Student: The target is a peptidylprolyl isomerase, or one domain of it, with this sequence: MSLQIEVTQKGNGDREAKAGDNVSVHYRGALASNGEKFDASHDRSKPLAFKLGAGQAIQGWDQGISGMVVGEKRKLTIPPSLGYGNQKVGPIPAGSILGTNQTVIPV

The starting binder is this nanobody: QVQLVESGGGLVQAGGSLRLSCAASGIDLDNFDMAWYRQDPGKQRALVARIDRFEKTDYDDSVKGRFTISRDNAKNTVHLQMNSLKPEDTAVYYCNALRLLLRADYWGQGTQVTVSS

The predicted pose of the binder on its target:
């Protein structure tokens, strides 16, 4: 299974996030197997900032957020190879497929 | 630079209490899952207690009812209240910060806890 990218809402403007950019996202993460939420930025009313393409995020995010414009929404289905592999990480079981929804916001 | 600095370890008699503290700098803990691990000589670090960013906790069975993990995001600290200490609790204790979806996995230098009989 490869990274699945679904654009669920069109963004504004022409500037795409690219490697080296500092991006800020609101997101929700859930296990694909059962829909159970493991993380969400809205629970703290605080977006998550990171440097895109720098290995600061899981590979599925570095690949799946690349090219997003501000206001765009994407649903990512992230295979274990682009997530946490066969290791249990906090509430995420080994071998998990991750579902994330995120929106890039202005920095 | 990100640093996690543990304190509050030391020598205590069996049945006593200690309160470990972990102070973070260079990161904001409010988005991190926090944990305390212990390491015995020659072994890998083992989870003792964890607290996620929603304050949901989980404990190793050997410490349930005796240890309490807590966080103070305003002070950027995490604590482990260790009550009813036993000689088997003797170990180096490490603070850990993990941010899901990011590859941020930070460790402190450790603090020694020694429980005498």
């Amino acid at each position: 299974m490869s990274l699945q990218i679904e654009v669920t809402q069109k963004g504004n403007g022409d500037r795409e996030a690219k490697a080296g950019d500092n991006v800020s996202v609101h997101y929700r993460g859930a296990l694909a197997s059962n829909g159970e939420k493991f993380d969400a930025s809205h629970d703290r009313s605080k977006p998550l900032a990171f440097k895109l393409g720098a290995g600061q995020a899981i590979q599925g995010w570095d690949q799946g957020i690349s090219g997003m414009v501000v206001g765009e929404k994407r649903k990512l289905t992230i295979p274990p190879s682009l997530g946490y592999g066969n290791q249990k990480v906090g509430p995420i079981p080994a071998g998990s497929i991750l579902g994330t929804n995120q929106t890039v916001i202005p920095v | 630079q990100v640093q996690l600095v543990e304190s509050g370890g030391g020598l205590v008699q069996a049945g006593g209490s200690l309160r470990l503290s972990c102070a973070a700098s260079g990161i904001d803990l409010d988005n991190f899952d926090m944990a305390w691990y212990r390491q015995d000589p020659g072994k890998q670090r083992a989870l003792v207690a964890r607290i996620d960013r929603f304050e949901k906790t989980d404990y190793d069975d050997s410490v349930k009812g005796r240890f309490t993990i807590s966080r103070d995001n305003a002070k950027n600290t995490v604590h482990l209240q260790m009550n009813s200490l036993k000689p088997e609790d003797t170990a180096v204790y490490y603070c850990n910060a993990l941010r899901l979806l990011l590859r941020a996995d930070y460790w402190g230098q450790g603090t020694q806890v020694t429980v005498s009989s």

What is the site like?

Tutor: Target strands and helices supply aromatic and aliphatic residues such as Tyr27, Phe38, Phe50 and Trp61, with charged Asp39 nearby and loops around Gln56 and Pro91. Numbering is sequential along each chain, with no antibody scheme. All structures and binding outcomes here are computed, not measured.

Student: Would L101R/L102F bind better or worse than the starting design?

Tutor: Far worse, by prediction. Binder Leu101, in CDR3, sits among target Tyr27, Phe38, Ile58, Trp61 and Thr100, while Leu102 lies against target Leu48, Phe50, Gln56 and Ala57. The variant has no reliable placement. Charge and bulk may both fit poorly, but this step cannot separate them.

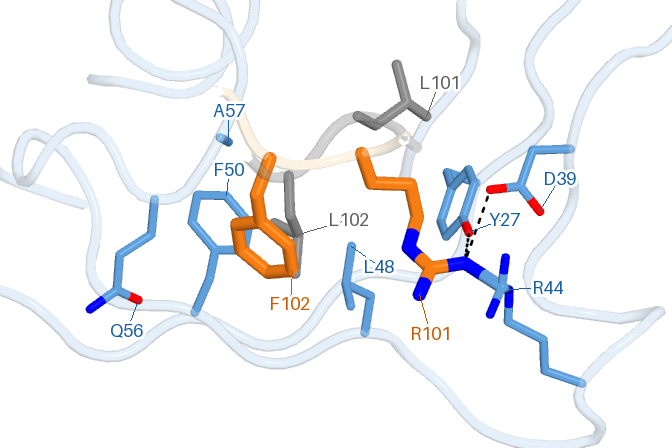
L101R/L102F near target Tyr27, Leu48 and Phe50, with old side chains gray, new ones orange and target residues blue. The close-ups each come from a single predicted structure, whose polar contacts are dashed; a bond that most other predictions lack is treated as absent in the text.

Student: How does R99V/L102S/R103T change binding?

Tutor: It erodes predicted binding, so the start remains the working design. Binder Arg99 has a salt bridge to target Asp39 and a hydrogen bond to Tyr27, and Arg103 pairs backbones with target Gln56. The variant's position is uncertain. Valine cannot make those side-chain bonds, and serine offers less nonpolar surface than leucine.

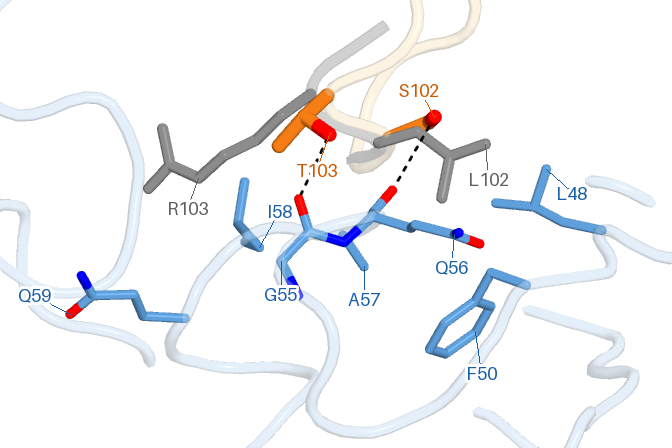
R103T and L102S near target Leu48, Phe50 and Gln56.

Student: Does R99K/L102M/R103N give the target a stronger partner?

Tutor: Yes, a stronger one is predicted, and it becomes the working design. Met102 keeps leucine's contacts and adds a backbone hydrogen bond to target Tyr84. Asn103 retains the backbone pairing and adds hydrogen bonds to the backbone of target Gly55 and Ala57. These may outweigh Lys99 touching only target Leu48 here, though no edit earns individual credit.

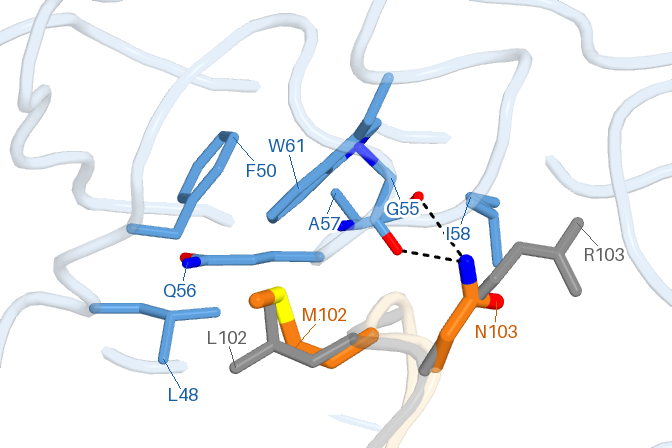
L102M and R103N near target Phe50, Gly55 and Ala57.

Student: Would K56H bind better or worse than the working design?

Tutor: Neither; the prediction is about the same. At this CDR2 position, neither lysine nor histidine makes lasting contact with the target, so Lys56 stays.

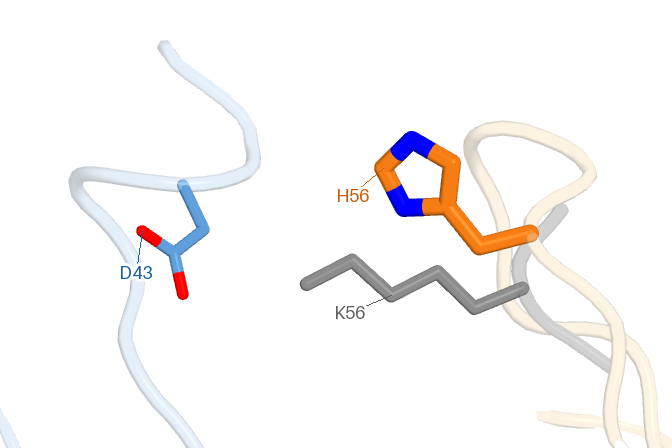
K56H with target Asp43.

Student: What does L101R alone do to binding?

Tutor: It sharply erodes predicted binding and is dropped. Leu101 nestles among the target's aromatic rings, with backbone hydrogen bonds to target Ile58 and Tyr84. With arginine, no dependable complex emerges. This edit is enough by itself, probably because burying a charge in a nonpolar pocket is costly.

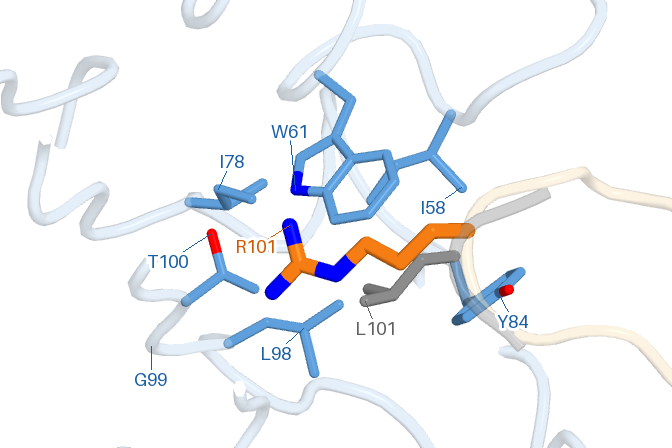
L101R laid onto the earlier design's pose, near target Ile58, Trp61 and Tyr84.

Student: Is F54W/L98N/L100Y a stronger partner?

Tutor: No, it is predicted to be weaker and is set aside. Trp54 trades target Asp43 for Lys46 while keeping Arg44. Asn98 only grazes target Val89, which leucine rests against. Tyr100 keeps target Phe38 and Pro91, gains Asp39 and Val89, and loses Ile92. Poorer nonpolar packing may contribute, but the contacts single out no cause.

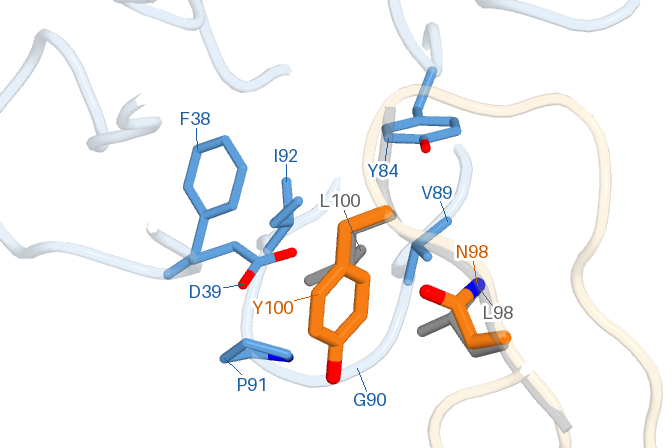
L100Y and L98N near target Phe38, Val89 and Ile92.

Student: Would F54L/L101D be better or worse?

Tutor: Far worse in the prediction, so neither edit stays. Binder Phe54 leans on target Asp43 and Arg44, and Leu101 fills the aromatic pocket, but the variant cannot be placed with confidence. I suspect aspartate, since charge suits that pocket poorly, though F54L may contribute.

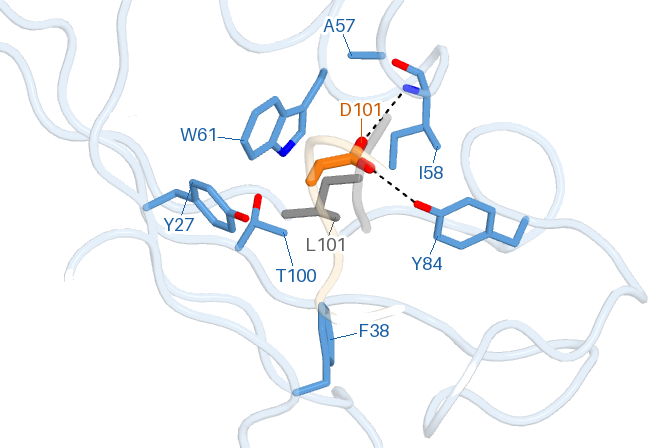
L101D near target Tyr27, Phe38 and Trp61.

Student: How does R53I/A104L affect binding?

Tutor: It boosts predicted binding, and both edits join the working design. Arg53 bonds to target Asp39 and the backbone of Ala40, whereas Ile53 lies against both. Binder Phe54 leaves target Asp43 for Lys37 and Asp39, and binder Lys56 gains a salt bridge to target Glu36. Asn103 loses its bond to target Ala57. Position 104 makes no consistent contact either way, so resettling of CDR2 is a plausible explanation, though the edits are not separated.

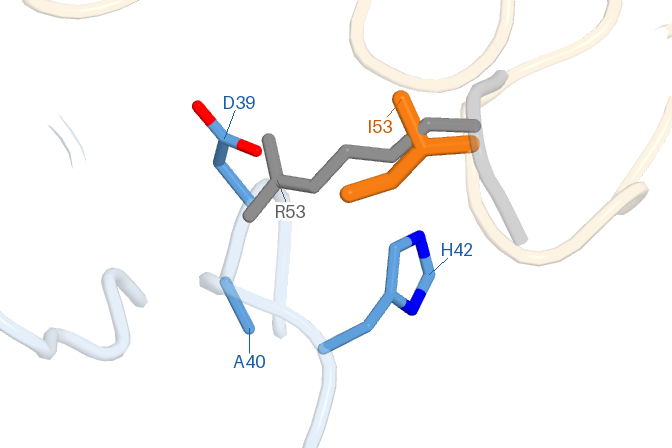
R53I, with the old binder laid onto the new pose, near target Asp39, Ala40 and His42.

Student: Does K99R/M102L/N103H make a stronger partner?

Tutor: No, a far weaker one by prediction, and it is discarded. In the working design, Lys99 now bonds to target Tyr27 and Asp39. Arg99 loses both and approaches the like charge of target Arg44. Leu102 loses target Gln56, and His103 gives up the bonds to target Gly55 and Gln56 for contacts with Ala57 and Ile58. Binder Ile53 also leaves target Asp39 and Ala40. Arginine makes those bonds in the starting design, so context seems to matter.

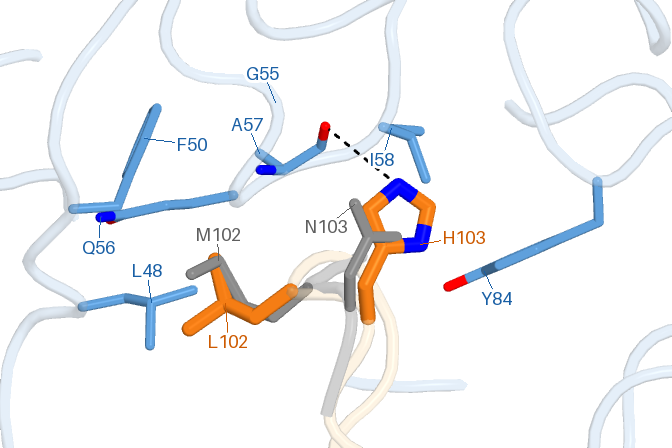
M102L and N103H near target Gly55, Gln56 and Ala57.

Student: Would L98I/K99I/N103D bind better or worse?

Tutor: Far worse is the prediction, so the working design stands. No trustworthy arrangement shows the new contacts. Ile99 cannot replace lysine's salt bridge, and Asp103 lacks the amide donor that presumably bonds to target Gly55. The effect of reshaping binder Leu98 beside target Val89 is unclear.

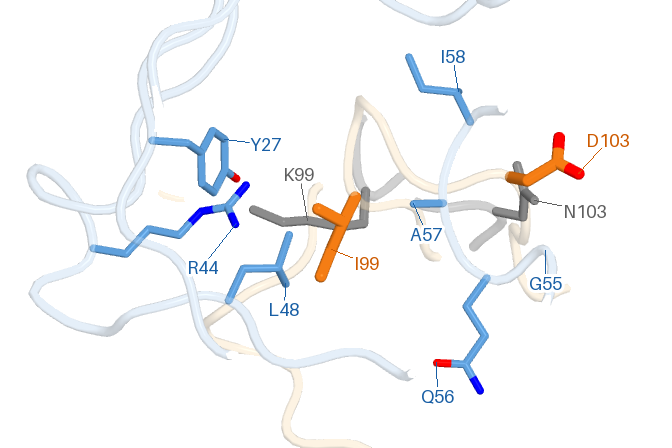
N103D and K99I near target Tyr27, Gly55 and Gln56.

Student: What does K56D/L101K/N103Q do?

Tutor: It greatly erodes predicted binding and is not kept. The binder's placement is unresolved, but Asp56 could repel lysine's partner, target Glu36. Lys101 would bring charge into the pocket, and Gln103 lengthens the side chain that reaches target Gly55. Any could contribute.

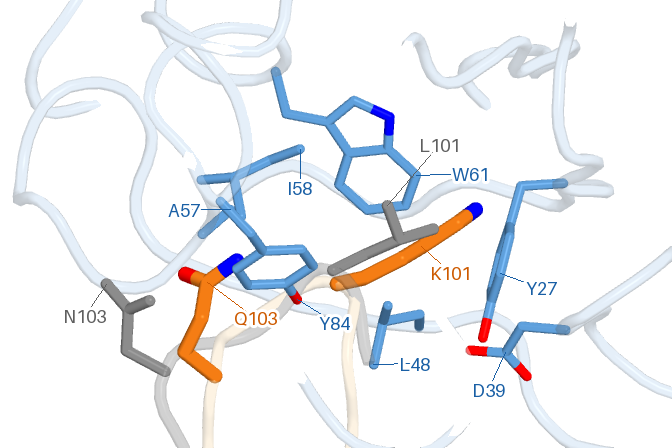
L101K and N103Q laid onto the earlier design's pose, near target Tyr27, Ile58 and Trp61.

Student: Does D30E give a stronger partner?

Tutor: No, an equivalent one is predicted, so Asp30 stays. In CDR1, aspartate only brushes target His42, while the longer glutamate forms a salt bridge with target Lys46. An exposed ion pair may add little because water competes for both charges.

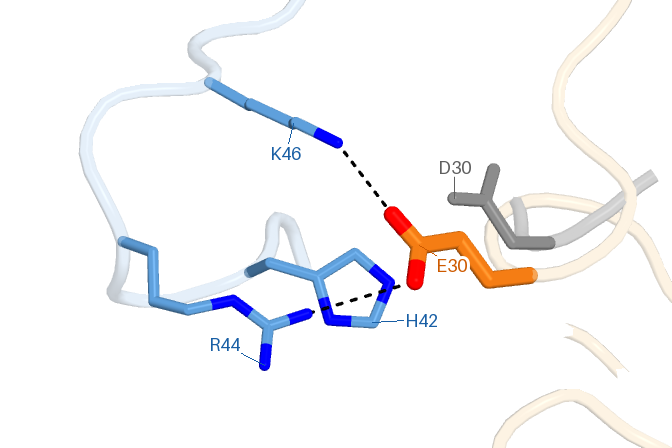
D30E near target His42, Arg44 and Lys46.

Student: Would L100F/L101G be better or worse?

Tutor: Far worse, as modelled, and both are dropped. Leu100 contacts target Phe38, Tyr84, Pro91 and Ile92, beside the pocket holding Leu101. The variant has no convincing fit. Glycine would empty that pocket and loosen the loop, which may suffice whatever phenylalanine does.

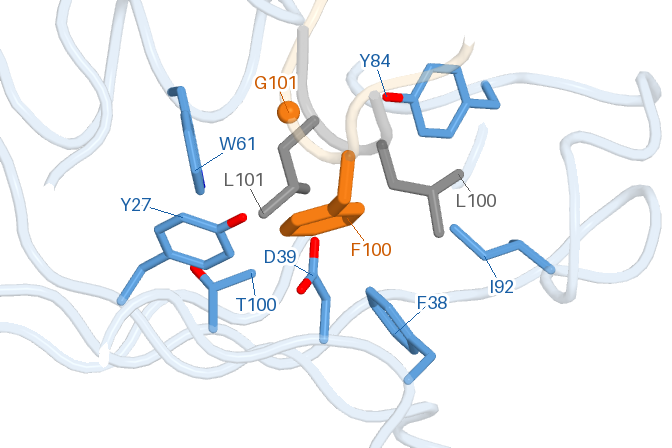
L100F/L101G near target Phe38, Trp61 and Ile92.

Student: How does I53H/L100K change binding?

Tutor: It erodes predicted binding severely, so the working design holds. His53 touches target Arg44 instead of Asp39 and Ala40, and binder Lys56 loses its salt bridge. Lys100 adds a hydrogen bond to the backbone of target Phe38 but loses Tyr84, while Leu101 loses target Ile58. Both loops seem disturbed.

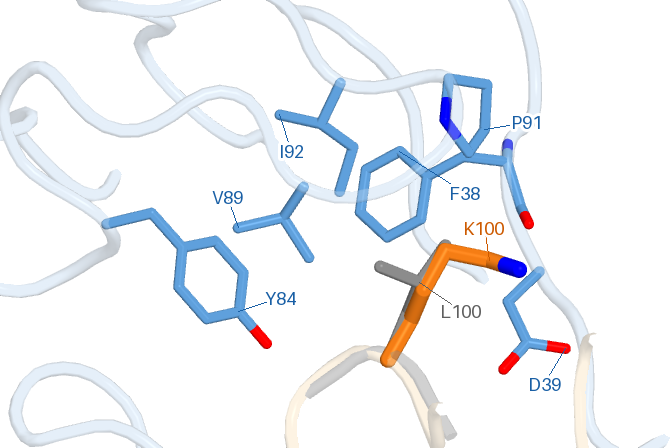
L100K near target Phe38, Asp39 and Ile92.

Student: Is R50E/F54Q/L100K a stronger partner?

Tutor: No, it is predicted to be far weaker and goes no further. Glu50 removes a like charge near target Lys88, but gives up arginine's contact with Pro91 and hardly reaches Gly90. Gln54 leaves the target stretch from Lys37 to Ala40 for Asp43, and binder Ile53 and Lys56 lose their partners too. Lys100 retains only target Phe38 and Pro91. Lost packing probably outweighs any electrostatic relief.

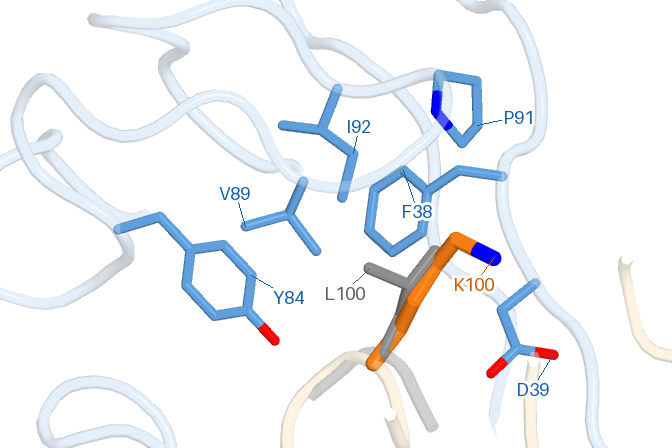
L100K near target Phe38, Pro91 and Ile92.

Student: Would D33L bind better or worse?

Tutor: Better, by prediction, and it enters the working design. In CDR1, Asp33 skims target Phe38 and Pro91, while Leu33 settles against Pro91. Binder Asp30 gains a salt bridge to target Lys46, and Leu100 loses target Tyr84. This edit stands alone, and a nonpolar side chain plausibly suits the proline ring better than a carboxylate does.

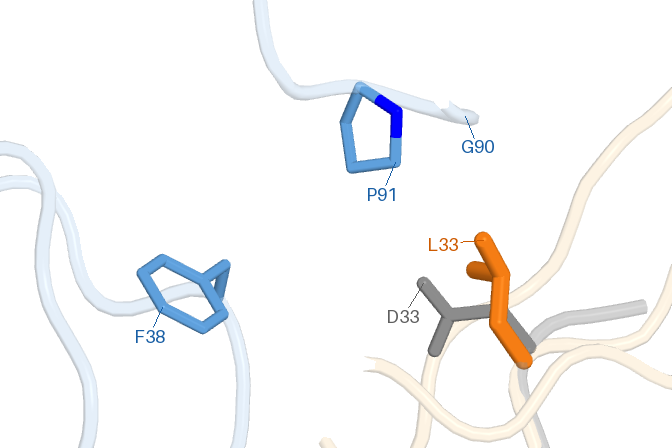
D33L near target Phe38, Gly90 and Pro91.

Student: Which design is best overall?

Tutor: The one carrying D33L/R53I/R99K/L102M/R103N/A104L, with a confidently modelled interface and far better predicted binding than the start. Its sequence is: QVQLVESGGGLVQAGGSLRLSCAASGIDLDNFLMAWYRQDPGKQRALVARIDIFEKTDYDDSVKGRFTISRDNAKNTVHLQMNSLKPEDTAVYYCNALKLLMNLDYWGQGTQVTVSS

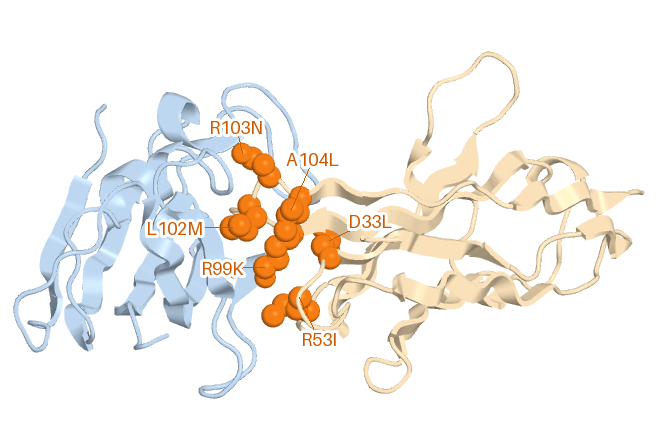
The final complex, with the target pale blue, the binder pale orange and side chains that differ from the start as orange spheres.

Student: What does this target want from a binder?

Tutor: The predictions favor a nonpolar CDR3 core: Leu101 in the target's aromatic pocket, Leu100 against target Phe38, Pro91 and Ile92, and Met102 against target Leu48 and Phe50. Beside these, they favor Lys99 reaching target Tyr27 and Asp39, and Asn103 bonding to the target backbone at Gly55 and Gln56.

Around that core, they favor nonpolar side chains: Leu33 on target Pro91, Leu98 on target Val89, and Ile53 and Phe54 along target Asp39 and Ala40. The clearest single-edit evidence is at binder positions 33 and 101, and the other preferences rest on combined edits.

They disfavor charge or glycine at binder position 101, lysine at 100, and combinations that pull CDR2 off target Asp39 and Ala40. An extra salt bridge at the rim does not by itself promise better predicted binding.